Designing a Minibinder for a Ferritin-Like Domain: A Walk Along Two Helices

The site we are looking at poses a mixed chemical problem. The target, a ferritin-like domain-containing protein from Flavobacteriaceae, offers a greasy strip made by Met74, Val81, Trp82, Leu85 and Phe89. Set around it are charges of both signs: Glu71, Glu99 and Glu100, but also Lys86 and Arg103. A binder has to cover the grease and still answer each charge with the right partner.

Everything said here about binding comes from structure-based computation; none of it has been measured, and the structures are models too.

The target sequence is: METYSEKTGSKVNELLARTIDAKKGYEMAFENVKDVSLKSYFDKKVTEREMFADQLKAVIGSLGEDATETEGSMQGSAHRVWMDLKTTFSVDNNEAILEEAIRGEKKAVEDYKEVLNETYLSAQAKNIIESQLSMIQNSLATVKSLEDIN
The starting binder, a 72-residue minibinder, is: MTLDELLEKIYDIYLKAVDTEDREESERELGELFRKYYRENGVTEKILELFKEARKGLKKIFDEIERRKRRQ

Computed backbone of the complex, before any changes:
């Protein structure tokens, strides 16, 4: 039977893996968009996800657990392989990239809510993860708005 | 089947490949998907290139699976 620290550490490591996936996804989005304002936005998101990862590593360390995720998930890697196809073969490159950013942000919202609802977290860890969720929800709203004017 | 639907089904095959790690079955499913698309829509240079690139993508996924196993 896993201890509290092991169970919580495992769940936060799952968020860390998804955060690394998101960072790599935004790096790819940055590389592929042509629009300068979209490039600027995606560069900011890369920095933001680096900050999220550092915060999650700190949460994991405070539990006495190891931050084991360094490359993201295999699902994230497969998504990025497929994203290359989508951007190359879609009629509207910017639209394809924005659609996938929306998909990624929606998945992130679901994952963060799941951890918050199903995992016991210290007050400090909960505050960090809730703050990240709030920023992700703002990002989702922004990406939807950018897609609407694209 | 539209191009957008084809792209989404390729994604489903890629995710299944990660889950099962069955290269032969994944390659078979990808071939079947494109044969279905060809029957419904005909064959164009763009779609032939997409199939070629989708196969390369599948190979990349299996190469990455193997790389992560060796890292362990």
């Amino acid at each position: 039977m896993e201890t509290y620290s092991e169970k919580t550490g495992s769940k936060v490591n799952e968020l860390l893996a998804r955060t690394i996936d998101a960072k790599k996804g935004y790096e790819m989005a940055f590389e592929n968009v042509k629009d300068v304002s979209l490039k600027s936005y995606f560069d900011k998101k890369v920095t933001e996800r680096e900050m999220f990862a550092d915060q999650l590593k700190a949460v994991i360390g405070s539990l006495g657990e190891d931050a084991t995720e360094t490359e993201g998930s295999m699902q994230g890697s497969a998504h990025r392989v497929w994203m290359d196809l989508k951007t190359t073969f879609s009629v509207d490159n910017n639209e394809a990239i924005l659609e996938e950013a929306i998909r990624g942000e929606k998945k992130a919202v679901e994952d963060y809510k799941e951890v918050l609802n199903e995992t016991y977290l210290s007050a400090q860890a909960k505050n960090i993860i809730e703050s990240q969720l709030s920023m992700i929800q703002n990002s989702l709203a922004t990406v939807k708005s950018l897609e609407d004017i694209n | 089947m539209t191009l957008d639907e084809l792209l989404e089904k390729i994604y489903d095959i890629y995710l299944k490949a990660v889950d099962t790690e069955d290269r032969e079955e994944s390659e078979r499913e990808l071939g079947e998907l494109f044969r279905k698309y060809y029957r419904e829509n005909g064959v164009t240079e763009k779609i032939l290139e997409l199939f070629k690139e989708a196969r390369k993508g599948l190979k990349k996924i299996f190469d990455e699976i193997e790389r992560r196993k060796r890292r362990q």

The binder meets the target through its helix 1 and helix 3. Each step puts two mutations into the working design, and they are carried forward only if the prediction improves.

1. We begin with E8S on helix 1 and I61F on helix 3. The interface with the target after this pair is predicted to be much less stable, so the starting design remains the working design. Binder Glu8 forms a salt bridge with target Arg103 and lies against Trp82; Ser8 only grazes Trp82. Phe61 keeps Ala78 and picks up Met74, but leaves Val81. New hydrogen bonds from Tyr11 and Arg68 do not rescue the design. Losing the charge pair probably hurts, though Phe61 may share the blame.

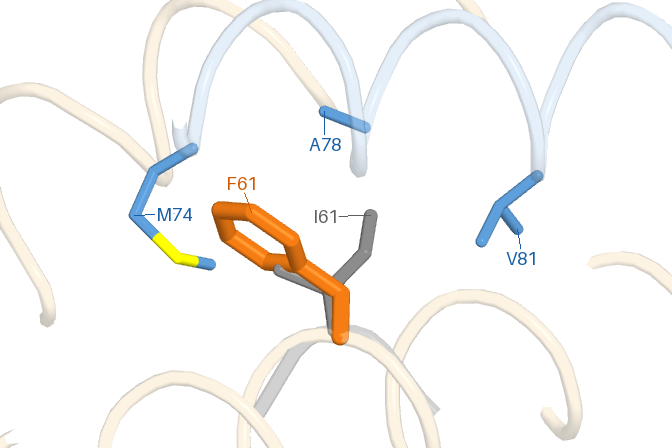
Close-up of I61F, old side chain gray and new one orange, with target residues Met74, Ala78 and Val81 in blue. Throughout, dashed lines are the polar contacts of just the one model drawn; only those that persist from model to model count as bonds in the text.

2. Next come L50Y and A54K, both on helix 3. Predicted binding is far worse than that of the working design, which stays unchanged. Leu50 sits against target Leu85 and Phe89, while Ala54 only brushes Leu85. With the mutations, the model cannot place either side chain reliably, so there are no new contacts to interpret. A plausible reading is that the larger, more polar side chains fit poorly beside this greasy patch.

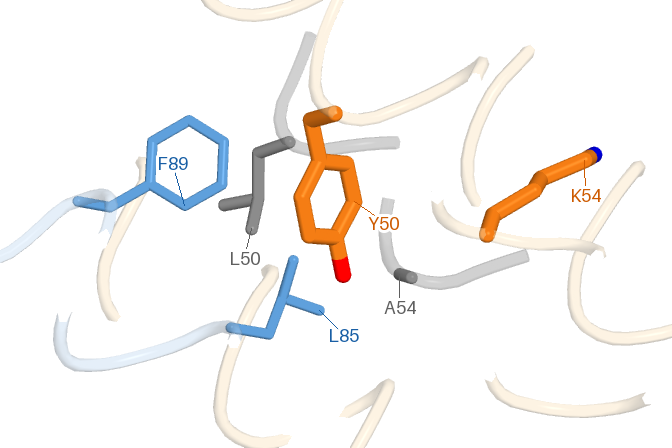
Close-up of L50Y and A54K with target residues Leu85 and Phe89.

3. Now D4R on helix 1 and E49R on helix 3. Given this pair, the model expects improved binding, and both mutations enter the working design. Asp4 has no steady partner on the target; Arg4 forms a salt bridge with Glu99, despite having the like charge of Lys86 nearby. Residue 49 rests on Phe89 both before and after. The new charge pair is the likelier source of the gain, but the two mutations are not separated.

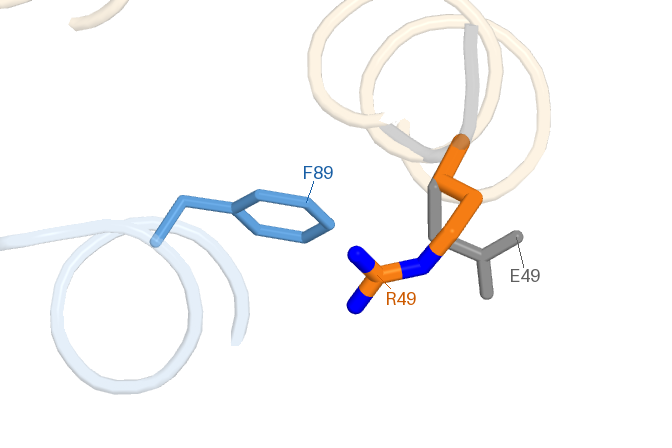
Close-up of E49R with target residue Phe89.

4. R4M goes into helix 1 and E53R into helix 3. The interface is predicted to be less stable, and the working design keeps Arg4 and Glu53. Met4 gives up the salt bridge with target Glu99 and merely skims Lys86 and Ser90. Arg53 trades its contact with Phe89 for Leu85 and a salt bridge with Asp84. So one charge pair goes and another arrives; the contacts alone don't explain why the balance is unfavorable.

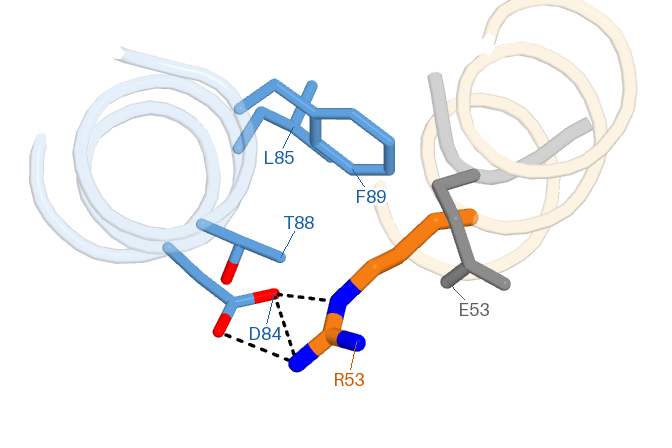
Close-up of E53R with target residues Asp84, Leu85, Thr88 and Phe89.

5. Here we try Y11R on helix 1 and I61V on helix 3. Binding is predicted to be better than that of the working design, which now takes up both mutations. Arg11 still covers target His79, Trp82 and Arg103, as Tyr11 did, and adds a hydrogen bond to His79. It also brings a positive charge close to Arg103, apparently a tolerable cost. Val61 keeps Ile61's contacts with Ala78 and Val81, and neighboring Lys60 now reaches Val81. The hydrogen bond may help, but the pair shares the credit.

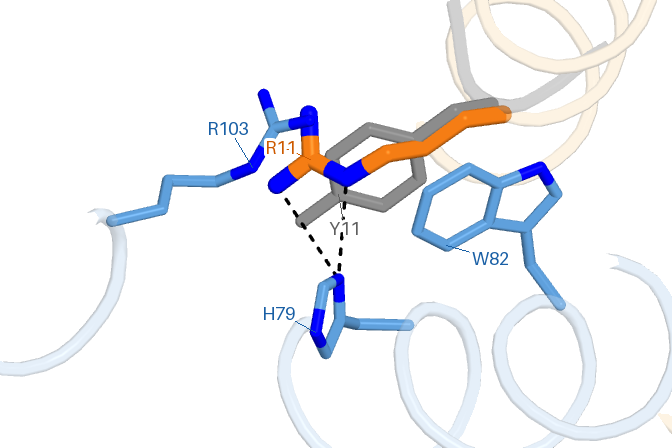
Close-up of Y11R with target residues His79, Trp82 and Arg103.

6. Both mutations now fall on helix 3: E53V and R68H. Given them, the model would expect diminished binding, so neither is kept. Val53 holds on to target Phe89 and gains Leu85. His68 still touches Met74, but loses the Arg68 side chain's hydrogen bonds to Ser77 and to the backbone of Gly72. Leu7 also lets go of Leu85 and Lys86. Those missing hydrogen bonds are a reasonable suspect, since Val53 itself loses no contact.

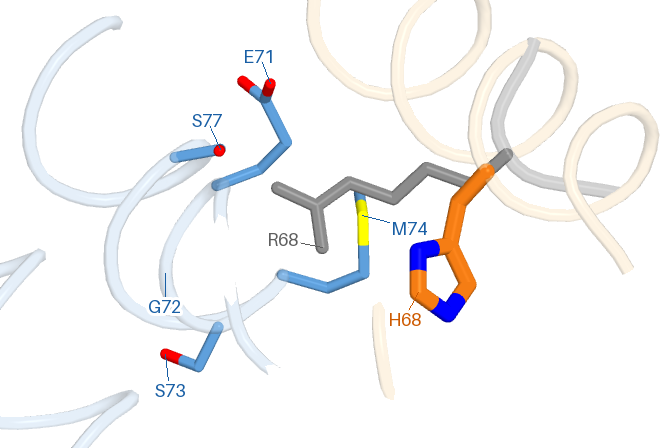
Close-up of R68H with target residues Glu71, Gly72, Ser73, Met74 and Ser77.

7. On helix 1, we take R4S together with E8K. The interface with the target is predicted to be much less stable, and the working design stands. Ser4 has no steady contact, so the salt bridge with target Glu99 disappears. Lys8 cannot pair with Arg103, which has the same charge, and it only grazes Trp82. Arg11 also loses its hydrogen bond to His79 and its contact with Arg103. Two lost charge pairs offer a simple explanation, without telling us which matters more.

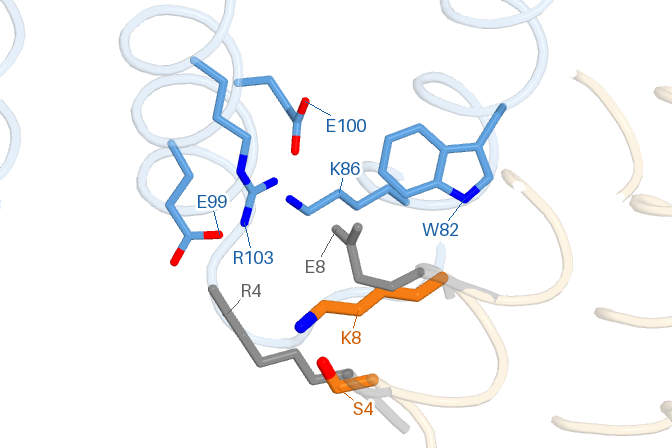
Close-up of R4S and E8K with target residues Trp82, Lys86, Glu99, Glu100 and Arg103.

8. A gentler change at the same position: E8D, with D19Q further along helix 1. Binding is predicted to be worse than that of the working design, and neither mutation stays. Asp8 keeps the negative charge but only lightly touches target Trp82 and Arg103, and the salt bridge is gone. Asp19 barely meets Gln75 to begin with, and Gln19 doesn't meet it at all. Aspartate's shorter side chain may simply fall short.

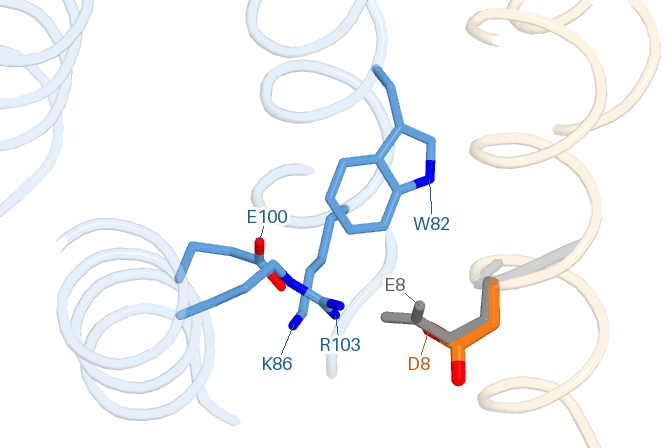
Close-up of E8D with target residues Trp82, Lys86, Glu100 and Arg103.

9. R11E on helix 1 is paired with V61I on helix 3. Given these mutations, the model would expect weaker binding, so Arg11 and Val61 remain. Glu11 forms its own salt bridge with target Arg103, but Glu8 loses the one it had. The hydrogen bond to His79 goes as well, and Glu11 sits near the like charge of Glu100. Ile61 keeps Ala78 and Val81, though Lys60 drops Val81. It looks as if one acid replaces another at Arg103, with little net gain.

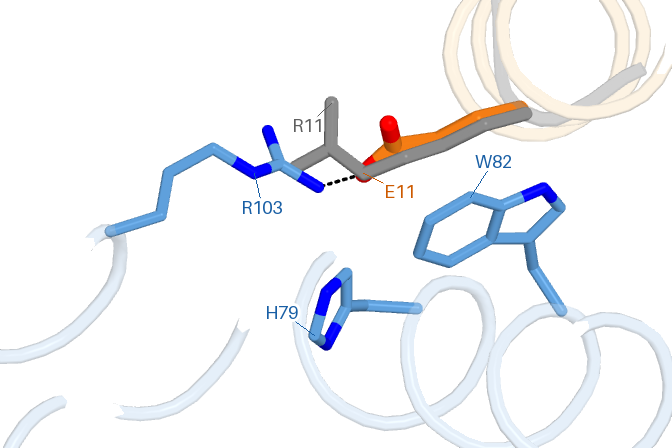
Close-up of R11E with target residues His79, Trp82 and Arg103.

10. Now L15Y on helix 1 and R71L on helix 3. The interface is predicted to be far less stable, and both are dropped. Tyr15 leaves target Gln75 for His79, where it packs and forms a hydrogen bond. Meanwhile Arg11 loses its own hydrogen bond to His79, and Glu8 loses its salt bridge with Arg103. Leu71 cannot pair with Glu71 as Arg71 does. The lost charge pairs plausibly outweigh what Tyr15 gains.

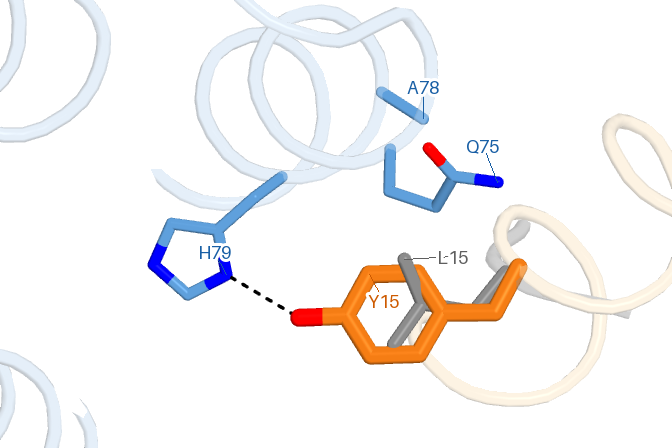
Close-up of L15Y with target residues Gln75, Ala78 and His79.

11. V18Y on helix 1 is tested with V61I on helix 3. Binding is predicted to be far worse than that of the working design, which stays put. Tyr18 keeps target Met74 and swaps Gln75 for Ala78. Ile61 retains both of its contacts, but Lys60 leaves Val81 and Glu64 leaves Met74. The bulk of tyrosine may disturb its surroundings, yet the contacts do not fully account for so large a drop.

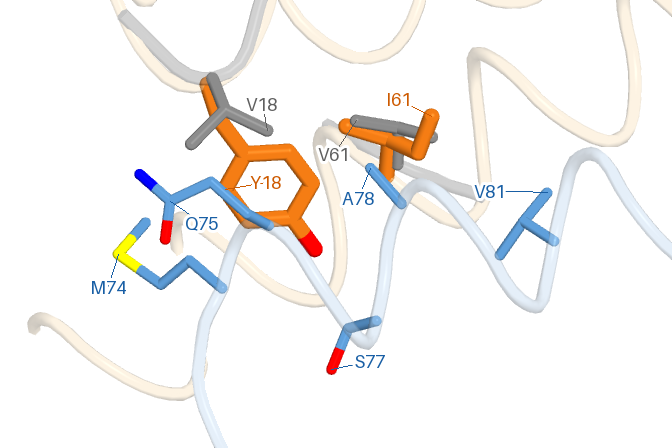
Close-up of V18Y and V61I with target residues Met74, Gln75, Ser77, Ala78 and Val81.

12. On helix 3, we try L50D and E64K. Given this pair, the model would expect sharply diminished binding; neither goes forward. Asp50 keeps target Phe89 but loses Leu85. Lys64 removes the like charge near Glu71, holds Met74 and adds Val81. Around them, Leu7 shifts from Leu85 to Phe89, and Lys46 stops packing on Phe89. A charged aspartate facing a greasy patch is the likely weakness, even with several small gains elsewhere.

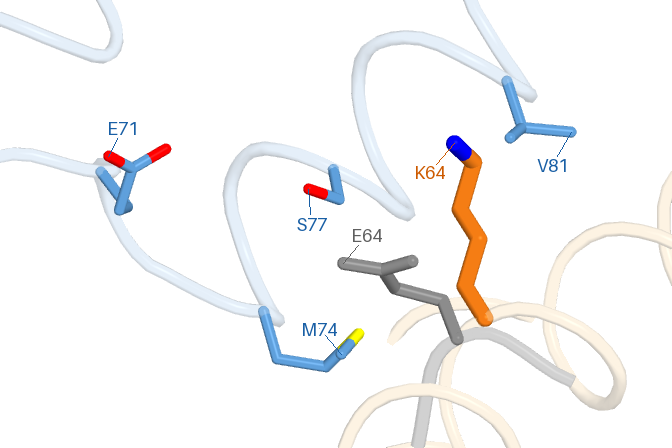
Close-up of E64K with target residues Glu71, Met74, Ser77 and Val81.

13. Two helix 1 positions change together: R4E and Y14L. The interface is predicted to be much less stable, and Arg4 and Tyr14 are retained. Glu4 now faces the like charge of target Glu99 instead of pairing with it. Leu14 still packs on Trp82 but gives up Val81 and Leu85, all three of which Tyr14 covers. Repulsion at one position and lost coverage at the other both fit the result, and we can't divide the blame.

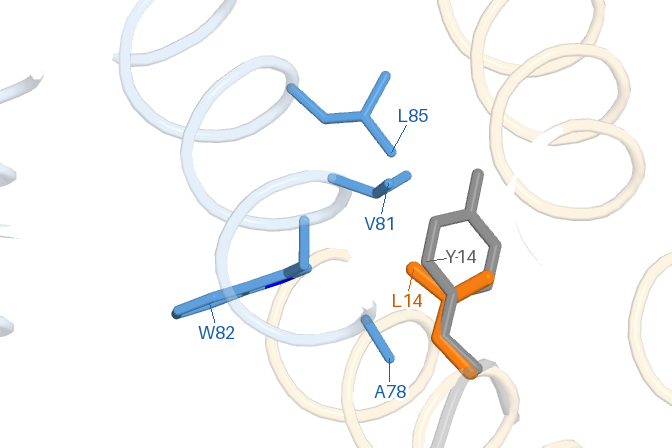
Close-up of Y14L with target residues Ala78, Val81, Trp82 and Leu85.

14. I10L on helix 1 comes with L50Q on helix 3. Binding is predicted to be worse than that of the working design, so both are left behind. Leu10 packs on target Trp82 just as Ile10 does. Gln50 keeps Phe89 but loses Leu85; Leu3 and Leu7 move onto Phe89, while Lys46 and Arg49 stop packing there. The polar side chain at position 50 is the more obvious suspect.

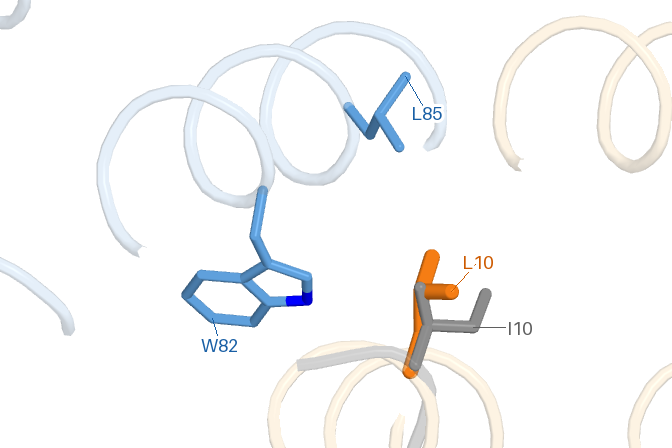
Close-up of I10L with target residues Trp82 and Leu85.

15. The next pair is I10E on helix 1 and A54V on helix 3. Given these, the model would expect diminished binding, and the working design is unchanged. Glu10 exchanges Ile10's packing on target Trp82 for a hydrogen bond to it. Val54 settles against Leu85, which Ala54 barely reaches, but Leu7 loses Leu85 and Lys86. Placing a charge where a greasy side chain sat probably costs more than Val54 returns.

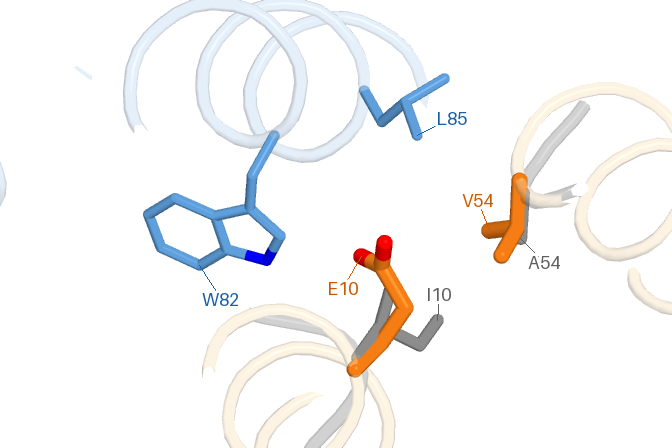
Close-up of I10E and A54V with target residues Trp82 and Leu85.

16. L50F and I65M, both on helix 3, exchange one greasy side chain for another. The interface is predicted to be less stable, and the working design holds. Phe50 keeps target Leu85 and Phe89, and Met65 keeps Met74. The losses are next door: Leu7 leaves Leu85 and Lys46 no longer packs on Phe89. Perhaps the larger Phe50 crowds its neighbors, but the contacts can't settle that.

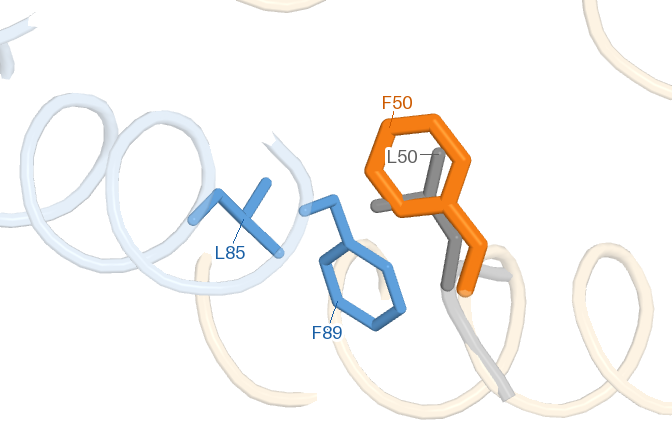
Close-up of L50F with target residues Leu85 and Phe89.

17. Aromatics go in on both helices, with E8W and V61Y. Binding is predicted to be far worse than that of the working design, and neither is adopted. Trp8 packs on target Trp82 and Arg103 but cannot form Glu8's salt bridge. Tyr61 retains Ala78 and gains Met74, yet loses Val81. Arg11 also gives up its hydrogen bond to His79. More aromatic surface apparently doesn't make up for the lost charge pair.

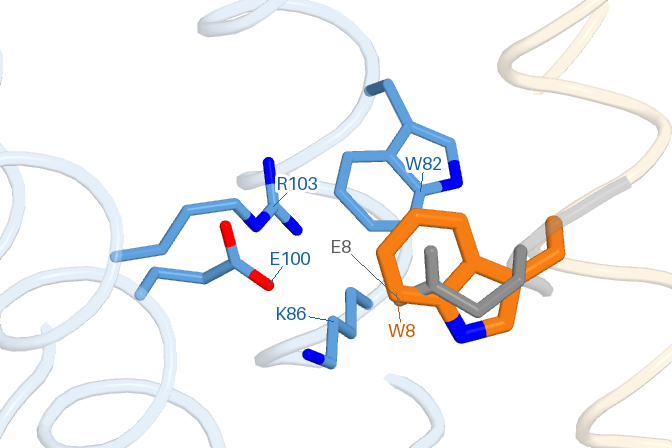
Close-up of E8W with target residues Trp82, Lys86, Glu100 and Arg103.

18. E8T on helix 1 joins E53M on helix 3. Given this pair, the model would expect weaker binding, so Glu8 and Glu53 stay. Thr8 has no steady contact with the target, and Arg11's hydrogen bond to His79 goes too. Met53 does well by contacts alone, keeping Phe89 and adding Leu85 and Thr88. The missing salt bridge with Arg103 is the likelier cost.

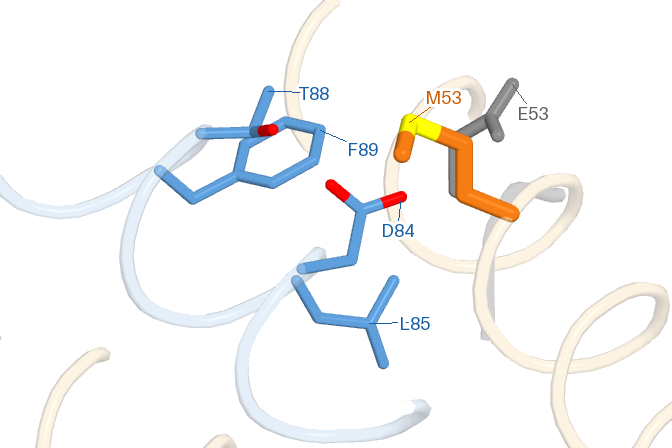
Close-up of E53M with target residues Asp84, Leu85, Thr88 and Phe89.

19. R4D and E8I both sit on helix 1. The interface is predicted to be far less stable, and neither mutation is accepted. Asp4 finds no steady contact, so the salt bridge with target Glu99 is lost. Ile8 barely meets Trp82 and cannot pair with Arg103. Arg11 again loses its hydrogen bond to His79. As both charge pairs vanish together, their separate costs remain unknown.

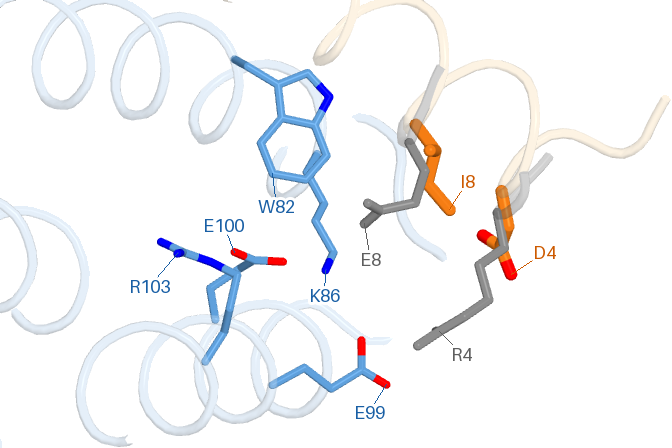
Close-up of R4D and E8I with target residues Trp82, Lys86, Glu99, Glu100 and Arg103.

The best design overall is therefore the one reached at step 5, carrying D4R, E49R, Y11R and I61V. Its binding is predicted to be far better than that of the starting design.

The final binder sequence is: MTLRELLEKIRDIYLKAVDTEDREESERELGELFRKYYRENGVTEKILRLFKEARKGLKKVFDEIERRKRRQ

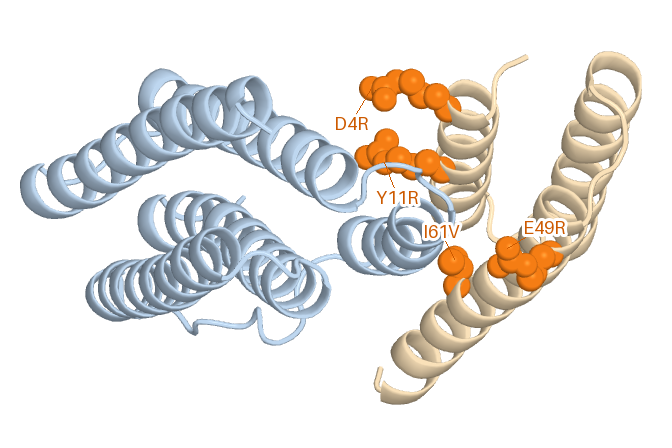
The whole final complex, target pale blue and binder pale orange, with the side chains that differ from the start as orange spheres.

So what does this target want from a binder? Since every step pairs two mutations, these are leanings in the predictions, not isolated effects.

On helix 1, the predictions favor arginine at position 4, facing target Glu99, and glutamate at position 8, facing Arg103. Every replacement tried at either one sits in a losing pair, including aspartate at position 8, which keeps the charge. Arginine at position 11 is favored over tyrosine or glutamate, in line with its hydrogen bond to His79. Position 10 wants a greasy side chain on Trp82, and isoleucine remains the best supported. Tyr14 covers Val81, Trp82 and Leu85 together, so it is worth keeping, as are Leu15 and Val18.

On helix 3, leucine at position 50 suits Leu85 and Phe89; polar, charged and larger aromatic replacements all appear in losing pairs. At position 61, compact valine is favored, and phenylalanine and tyrosine both lose contact with Val81. Arg68 and Arg71 deserve protection for their polar contacts around Gly72, Ser77 and Glu71. Position 53 is less clear: its replacements gain contacts, yet none comes in a winning pair.

What to avoid, then, is breaking a charge pair to gain greasy surface, putting a charge against the greasy strip, or adding bulk where a compact side chain already fits. A new contact isn't enough by itself: several losing designs gain one while their neighbors let go.